The target was the phosphate-specific transport system accessory protein PhoU from Eubacterium sp.

Target sequence: MARAAVGMVSDSVRAYTGRDLALAREVIDRDDTVDDLFNQVKTELTALIAKEPGDSGRWLDLLMVAKYFERIADHATNVAEWAEFAVTGTHPRTAEKRG

Starting minibinder sequence: NAALNLLKSAQEADAVYAVFEERLQEALKEQAKEAKKSRKKGDRKFRKAVEEQQKGVKKHLKEIKKDFKEVEKKVKKL

Structure prediction before any mutation:
């Protein structure tokens, strides 16, 4: 998860500076992977909290770490959307037929 | 499992942070250079769009930096 989010940040900046439409779209697509990984971490930590309630504070702190990386990936996606807009002139989330 | 992978990867996040700041500065410089090109062509609509893109990009990169700092704080407690 963390490496995926960091990679998205690096690639979003590179896509924006280089006006690389294909890379920008690839970064946007990777957000689904980060969302899936976050849901997996959340499920595993929920089970750990129930099994080991004495360590729940530690598991909740790790869940917060996962949430911050999910936020980082979301912001990287927005940067990549700005990169796509810079190339196409159309914001991808509002365009239906600009493919 | 994904939780163990998260803990391992989070310990490495600090090393990547400095590279992110360098990329931020480069992105801002290139954006300013593109805005200068737009002005020479006399397209006020294009120049305003570039300025809004710069503002939006800078906002998101600022939030990313802030979130990396929060990760660092939490990992040190783990």
């Amino acid at each position: 998860m963390a490496r995926a989010a960091v990679g998205m940040v690096s690639d979003s900046v590179r896509a924006y500076t280089g006006r690389d439409l294909a890379l920008a779209r690839e970064v946007i697509d990777r957000d689904d992977t980060v969302d899936d990984l976050f849901n997996q971490v959340k499920t595993e930590l929920t089970a750990l909290i129930a099994k080991e309630p004495g360590d729940s504070g530690r598991w909740l702190d790790l869940l917060m770490v996962a949430k911050y990386f999910e936020r980082i990936a979301d912001h990287a996606t927005n940067v990549a959307e700005w990169a796509e807009f810079a190339v196409t002139g159309t914001h991808p989330r509002t365009a239906e037929k600009r493919g | 499992n994904a939780a163990l992978n998260l803990l391992k990867s989070a310990q490495e996040a600090d090393a990547v942070y400095a590279v992110f700041e360098e990329r931020l500065q480069e992105a801002l410089k290139e954006q300013a250079k593109e805005a200068k090109k737009s002005r020479k062509k006399g397209d006020r609509k294009f120049r305003k769009a570039v300025e809004e893109q710069q503002k939006g990009v800078k906002k998101h990169l600022k939030e990313i930096k802030k979130d990396f700092k929060e990760v660092e704080k939490k990992v040190k407690k783990l």

All structures and binding effects were estimated by modeling and have not been tested experimentally.

## Trial 1

H60S+L78W was predicted to impair binding relative to the starting design, which remained the reference. Binder His60, in helix 2, had hydrogen-bonded to target His75, while the binder's terminal Leu78 lay against target Arg58. The variant could not be placed reliably, so neither mutation could be singled out.

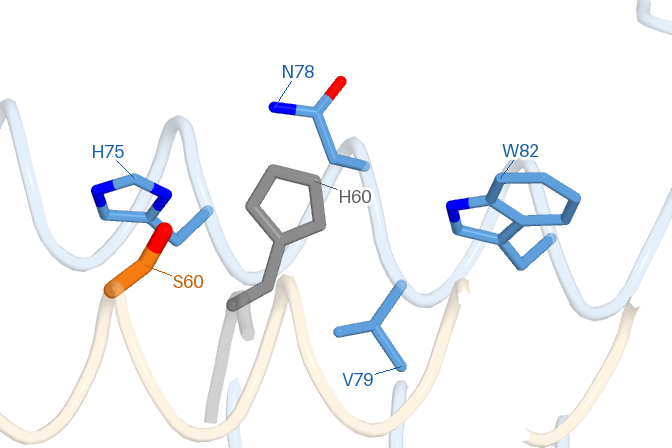
H60S overlaid on the reference pose, with the old side chain gray, the new one orange, and target His75, Asn78, Val79 and Trp82 blue. The close-ups each come from a single predicted structure, whose polar contacts are dashed; some don't hold up in repeat predictions, and the text doesn't count them.

## Trial 2

I64L+K74L, in helix 2, came out ahead in the prediction and became the reference. Binder Leu74 gave up lysine's salt bridge to target Asp61 but packed against Asp61, Met64, Val65 and Tyr68. Binder Leu64 retained target Ile72 and His75 and lost Val9. Broader nonpolar packing at position 74 may have outweighed the lost charge pair.

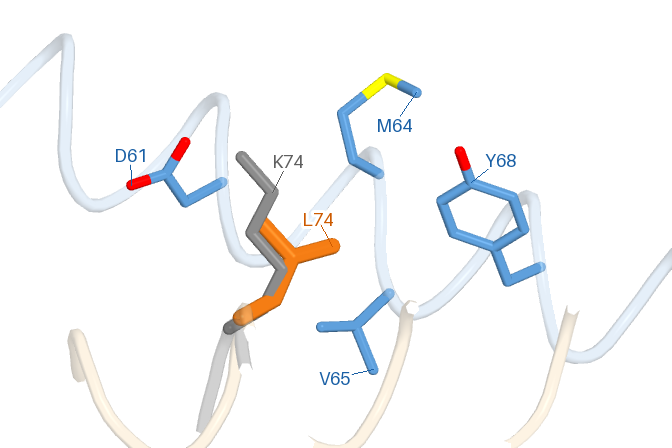
K74L beside target Asp61, Met64, Val65 and Tyr68.

## Trial 3

A2M left predicted binding about the same and was not kept. At the start of binder helix 1, methionine added target Val41 to the existing Gln40 contact and Glu44 backbone hydrogen bond. Binder Ala3 lost target Leu45, possibly offsetting the gain.

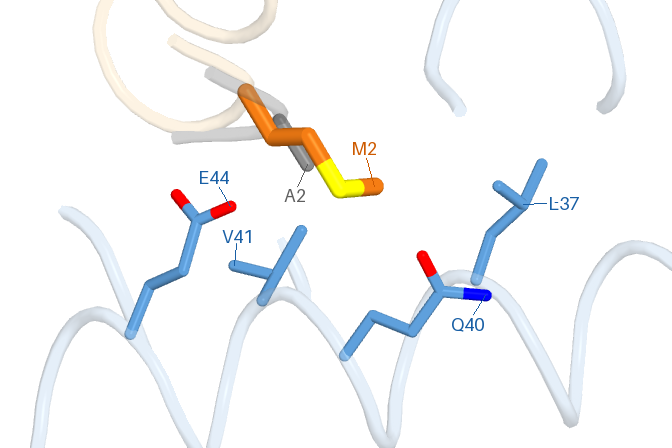
A2M near target Gln40, Val41 and Glu44.

## Trial 4

With F20H, the prediction hardly moved, and the reference stood. In binder helix 1, Phe20 had covered target Val6, Val9 and Ser10, whereas histidine hydrogen-bonded to Ser10 and touched Val13. Exchanging some nonpolar packing for a polar bond appeared to be an even trade.

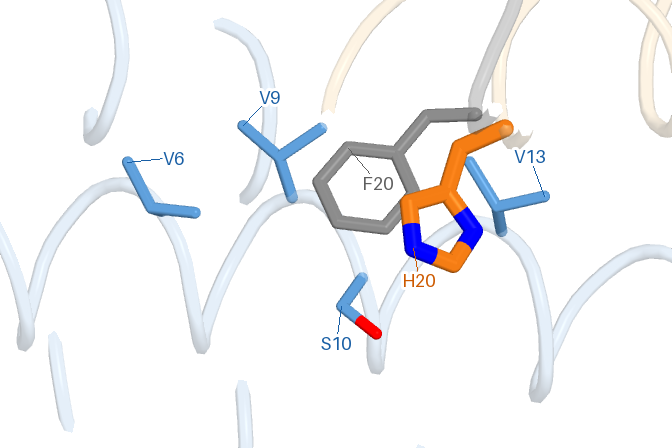
F20H with target Val6, Val9, Ser10 and Val13.

## Trial 5

A10F+F20L+L24A+L78E was predicted to destabilize the complex severely and was discarded. All four binder positions had supplied packing: Ala10 against target Phe69, Phe20 around target Val9, Leu24 against target Val13 and Tyr16, and Leu78 against target Arg58, Asp61 and Leu62. No dependable pose emerged, so crowding, lost packing and charge repulsion remained only possible causes.

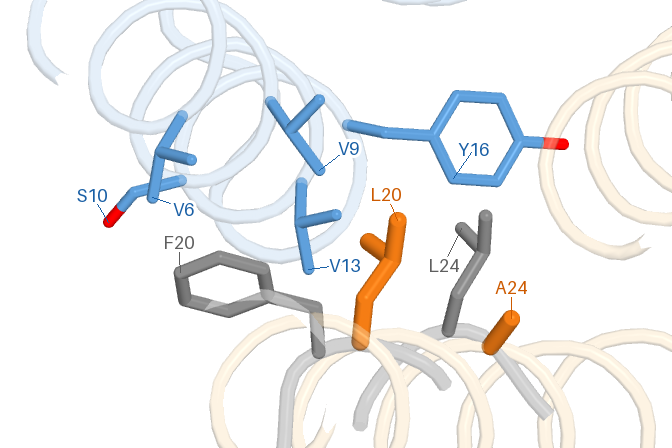
F20L+L24A overlaid on the reference pose, near target Val6, Val9, Val13 and Tyr16.

## Trial 6

Q53T+H60L+E70W came out behind in the prediction and was dropped. Along binder helix 2, Thr53 lost a hydrogen bond to target Tyr16 and packing against Phe85 and Ala86. Binder Leu60 could not hydrogen-bond to target His75, and the bulkier binder Trp70 still reached only target Tyr68. The lost polar bonds may have contributed, although binder Asp67 gained one to target His75.

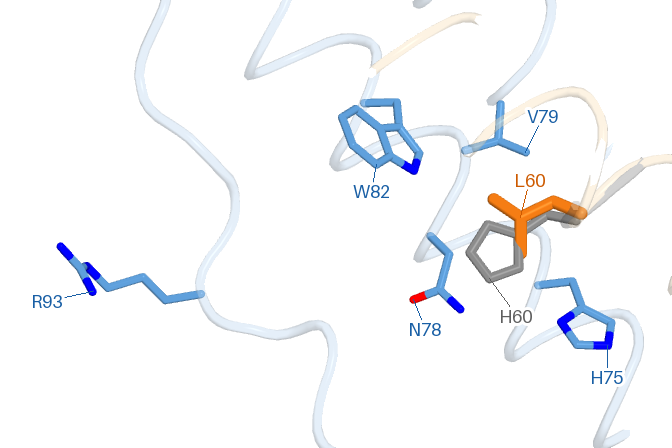
H60L among target His75, Asn78, Val79 and Trp82.

## Trial 7

A2M+E52L+H60E+E70N was predicted to boost binding, and all four mutations were carried forward. Binder Glu60 hydrogen-bonded to both target His75 and Asn78, where histidine had bonded only to His75. Binder Leu52 packed against target Trp82 and Phe85, an aromatic surface that glutamate had only grazed. Either change could explain the gain, since binder Asn70 kept the existing contact with target Tyr68 and A2M alone had been neutral.

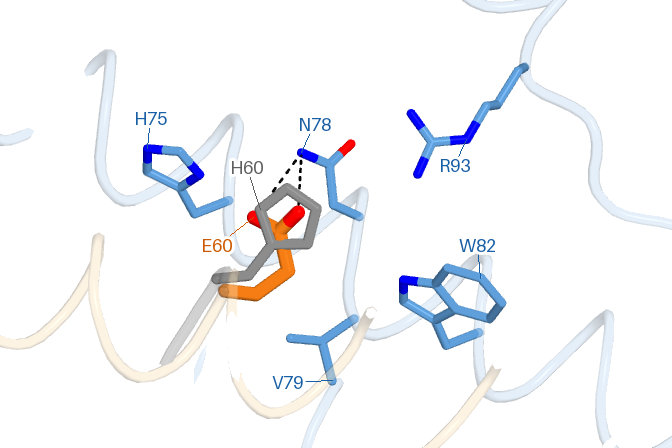
H60E among target His75, Asn78, Val79 and Trp82.

## Trial 8

S9G+Q53L made no appreciable difference to predicted binding and was set aside. Binder position 9, in helix 1, only skimmed the target with either residue. Binder Leu53 lost the hydrogen bond to target Tyr16 but still covered Trp82, Phe85 and Ala86, suggesting that this bond was dispensable.

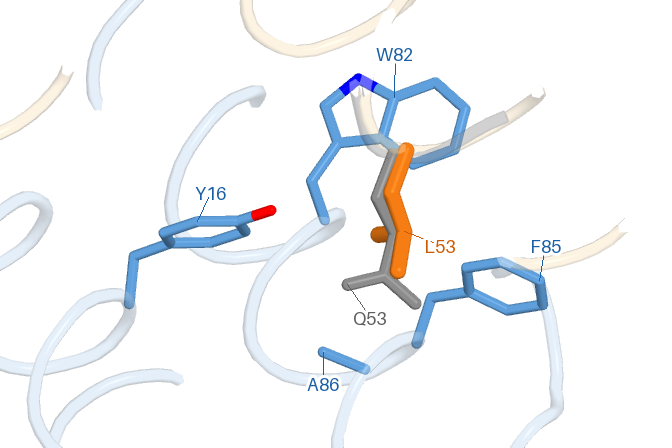
Q53L with target Tyr16, Trp82, Phe85 and Ala86.

## Trial 9

On its own, N1S was predicted to stabilize the complex, and it entered the reference. The binder's N-terminal asparagine had made no persistent contact, whereas serine hydrogen-bonded to target Glu44. A small hydroxyl side chain plausibly suited this carboxylate.

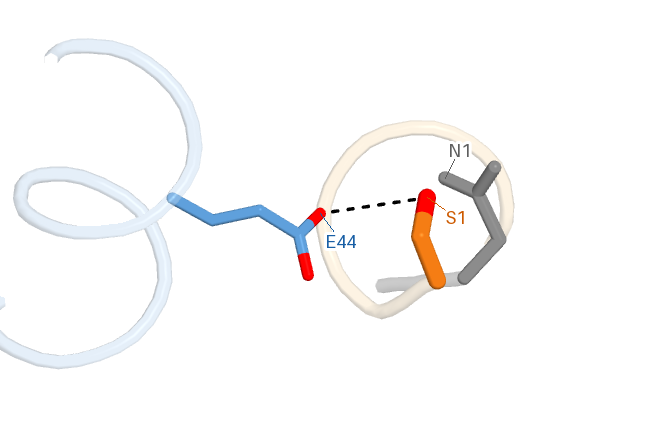
N1S beside target Glu44.

## Trial 10

E63L+F68V+L78Q came out far behind in the prediction and was rejected. Binder Leu63 forfeited the salt bridge to target Arg71, the smaller binder Val68 no longer reached target Val6, and binder Gln78 let go of target Arg58, Asp61 and Leu62. The salt bridge from binder Glu12 to target Arg3 also disappeared. These losses probably added up, although their shares were unresolved.

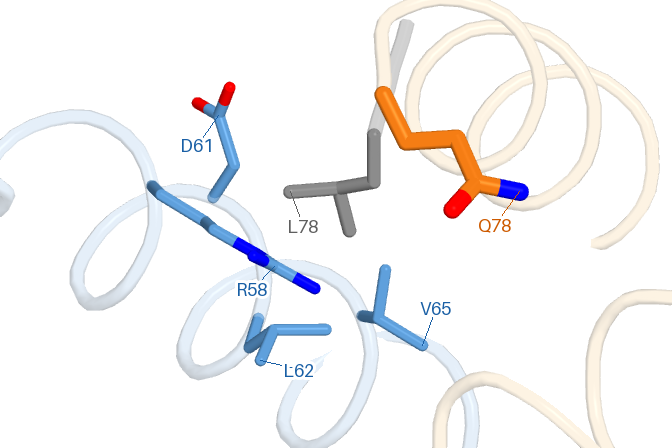
L78Q near target Arg58, Asp61, Leu62 and Val65.

## Trial 11

A10T+R23H was predicted to diminish binding sharply, so the reference stood. Binder Ala10 had packed against target Phe69, which threonine only brushed, while binder position 23 stayed marginal to target Val13 and Thr17. Binder Met2, Phe20 and Leu52 also lost some packing. A branched side chain at position 10 may have displaced helix 1, but it was not tested alone.

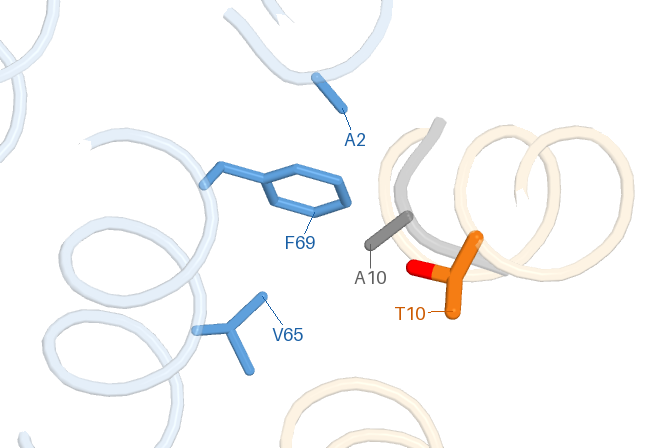
A10T with target Ala2, Val65 and Phe69.

## Trial 12

S9G+A27K+Q54V+K77R was predicted to improve binding and became the reference. Local contacts offered little explanation. Binder Gly9 and Val54 scarcely met the target, and binder Arg77 preserved the salt bridge to target Asp61. Binder Lys27 kept target Tyr16 and Thr17 but approached the like-charged Arg19. The benefit may have been indirect, as binder Val16 and Gln31 gained packing against target Val6 and Tyr16, respectively.

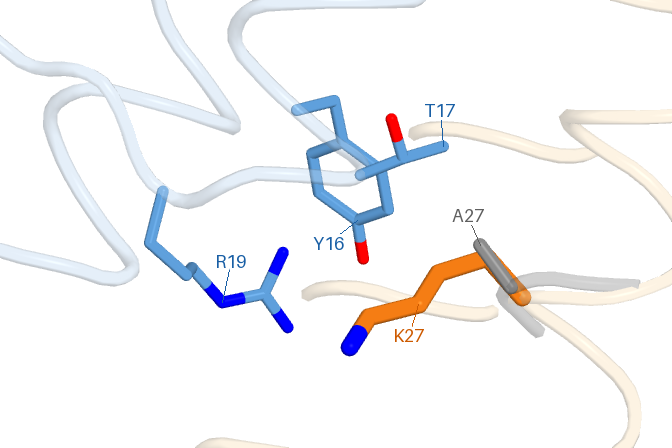
A27K beside target Tyr16, Thr17 and Arg19.

## Trial 13

Y17F+F20H+E22K, all in helix 1, came out ahead in the prediction and was retained. Binder His20 again hydrogen-bonded to target Ser10, trading Val6 and Val9 for Val13. Binder Phe17 newly grazed target Val9, and binder position 22 remained without lasting contact. Because F20H alone had been neutral earlier, the gain presumably depended on its companions or the changed reference.

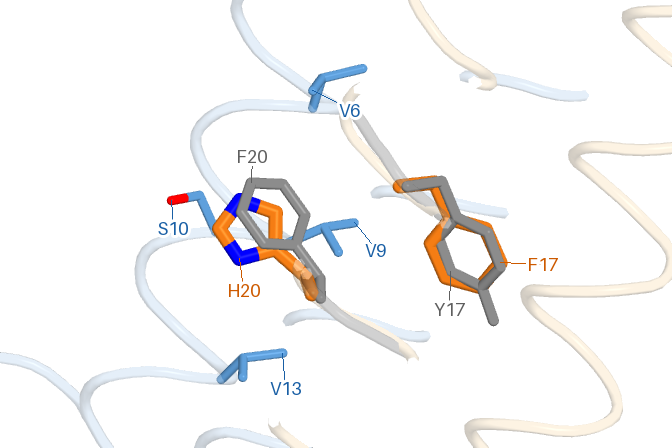
Y17F+F20H with target Val6, Val9, Ser10 and Val13.

## Trial 14

K33A+A49F finished level in the prediction and was not adopted. In binder helix 2, Phe49 spread over target Phe85, Ala86 and Gly89, where alanine had only brushed Phe85. Binder position 33 had no stable contact before or after. The added packing brought no evident benefit.

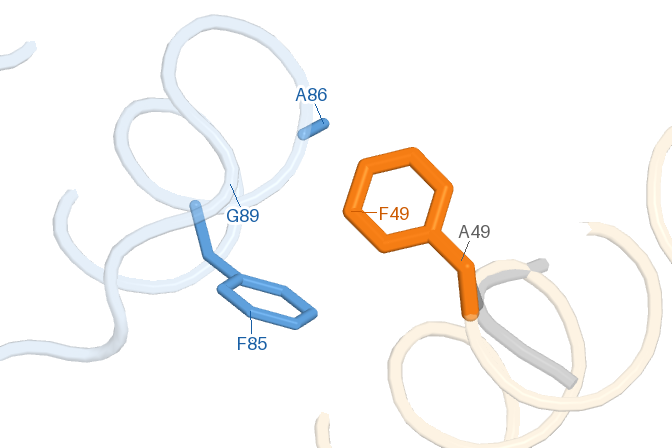
A49F against target Phe85, Ala86 and Gly89.

## Trial 15

For A49F+Q53L, predicted binding was essentially unchanged, and the reference was kept. Binder Phe49 again covered target Phe85 and Ala86. Binder Leu53 touched the same pair but lacked the hydrogen bond that glutamine now made to target Arg19. The effects may have been small or may have canceled.

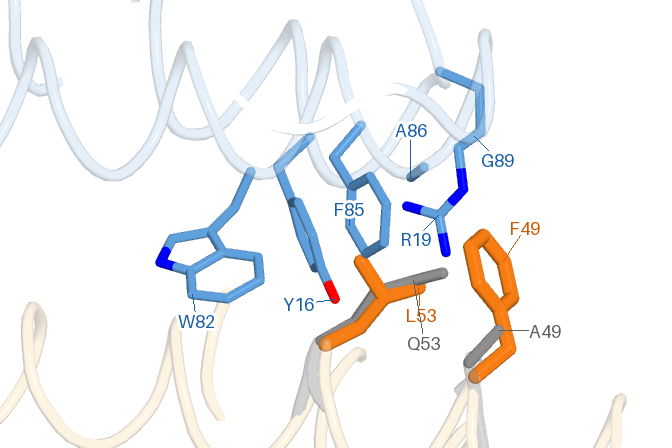
A49F+Q53L near target Arg19, Trp82, Phe85 and Ala86.

## Trial 16

M2K+H20S+A49F+R77K was predicted neither to improve nor to impair binding and was not carried forward. Binder Lys2 lost target Val41 but kept the backbone hydrogen bond to Glu44, while binder Phe49 added packing as before. Binder Ser20 preserved the hydrogen bond to target Ser10, and binder Lys77 the salt bridge to target Asp61. Conserving these polar links may explain the tolerance.

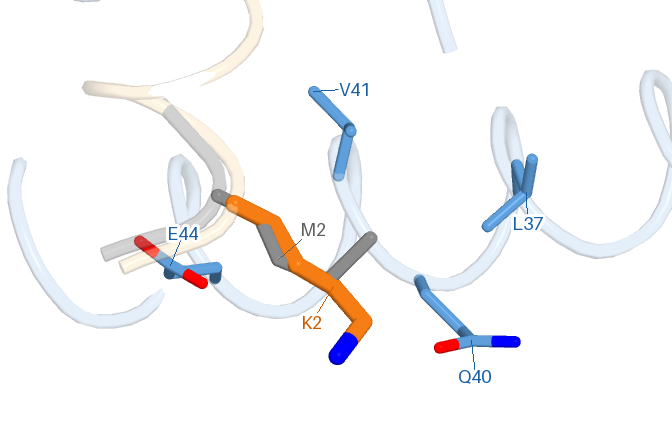
M2K near target Gln40, Val41 and Glu44.

## Final design

The best design, from trial 13, came out far ahead of the start in the prediction, with a confidently modeled interface.

Final sequence: SMALNLLKGAQEADAVFAVHEKRLQEKLKEQAKEAKKSRKKGDRKFRKAVELQVKGVKKELKELKKDFKNVEKLVKRL

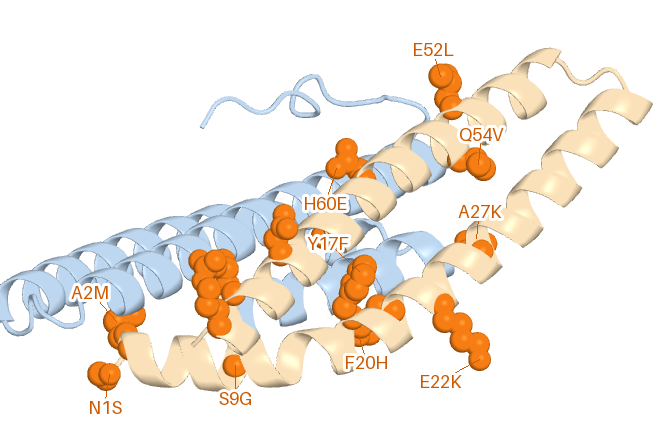
The final complex, with the target pale blue, the binder pale orange and side chains that differ from the start as orange spheres.

## What the predictions favored

On binder helix 2, the predictions favored leucine at position 74 against target Met64, Val65 and Tyr68, leucine at 52 against target Trp82 and Phe85, and glutamate at 60 bonding to target His75 and Asn78. Each arrived with other mutations, and only binder Ser1, bonding to target Glu44, was beneficial in isolation. Binder position 20 accepted phenylalanine or a hydrogen-bond partner for target Ser10, and position 77 accepted lysine or arginine opposite target Asp61.

The favored binders also retained a small Ala10 against target Phe69, an acidic Glu63 opposite target Arg71, and large nonpolar residues at positions 24, 68 and 78. Combinations that enlarged binder position 10, neutralized 63, shrank 24 or 68, or made 78 polar fared worst and are the main changes to avoid. Variants carrying serine or leucine at binder position 60 also fell behind, while extra aromatic bulk at 49 offered no predicted advantage.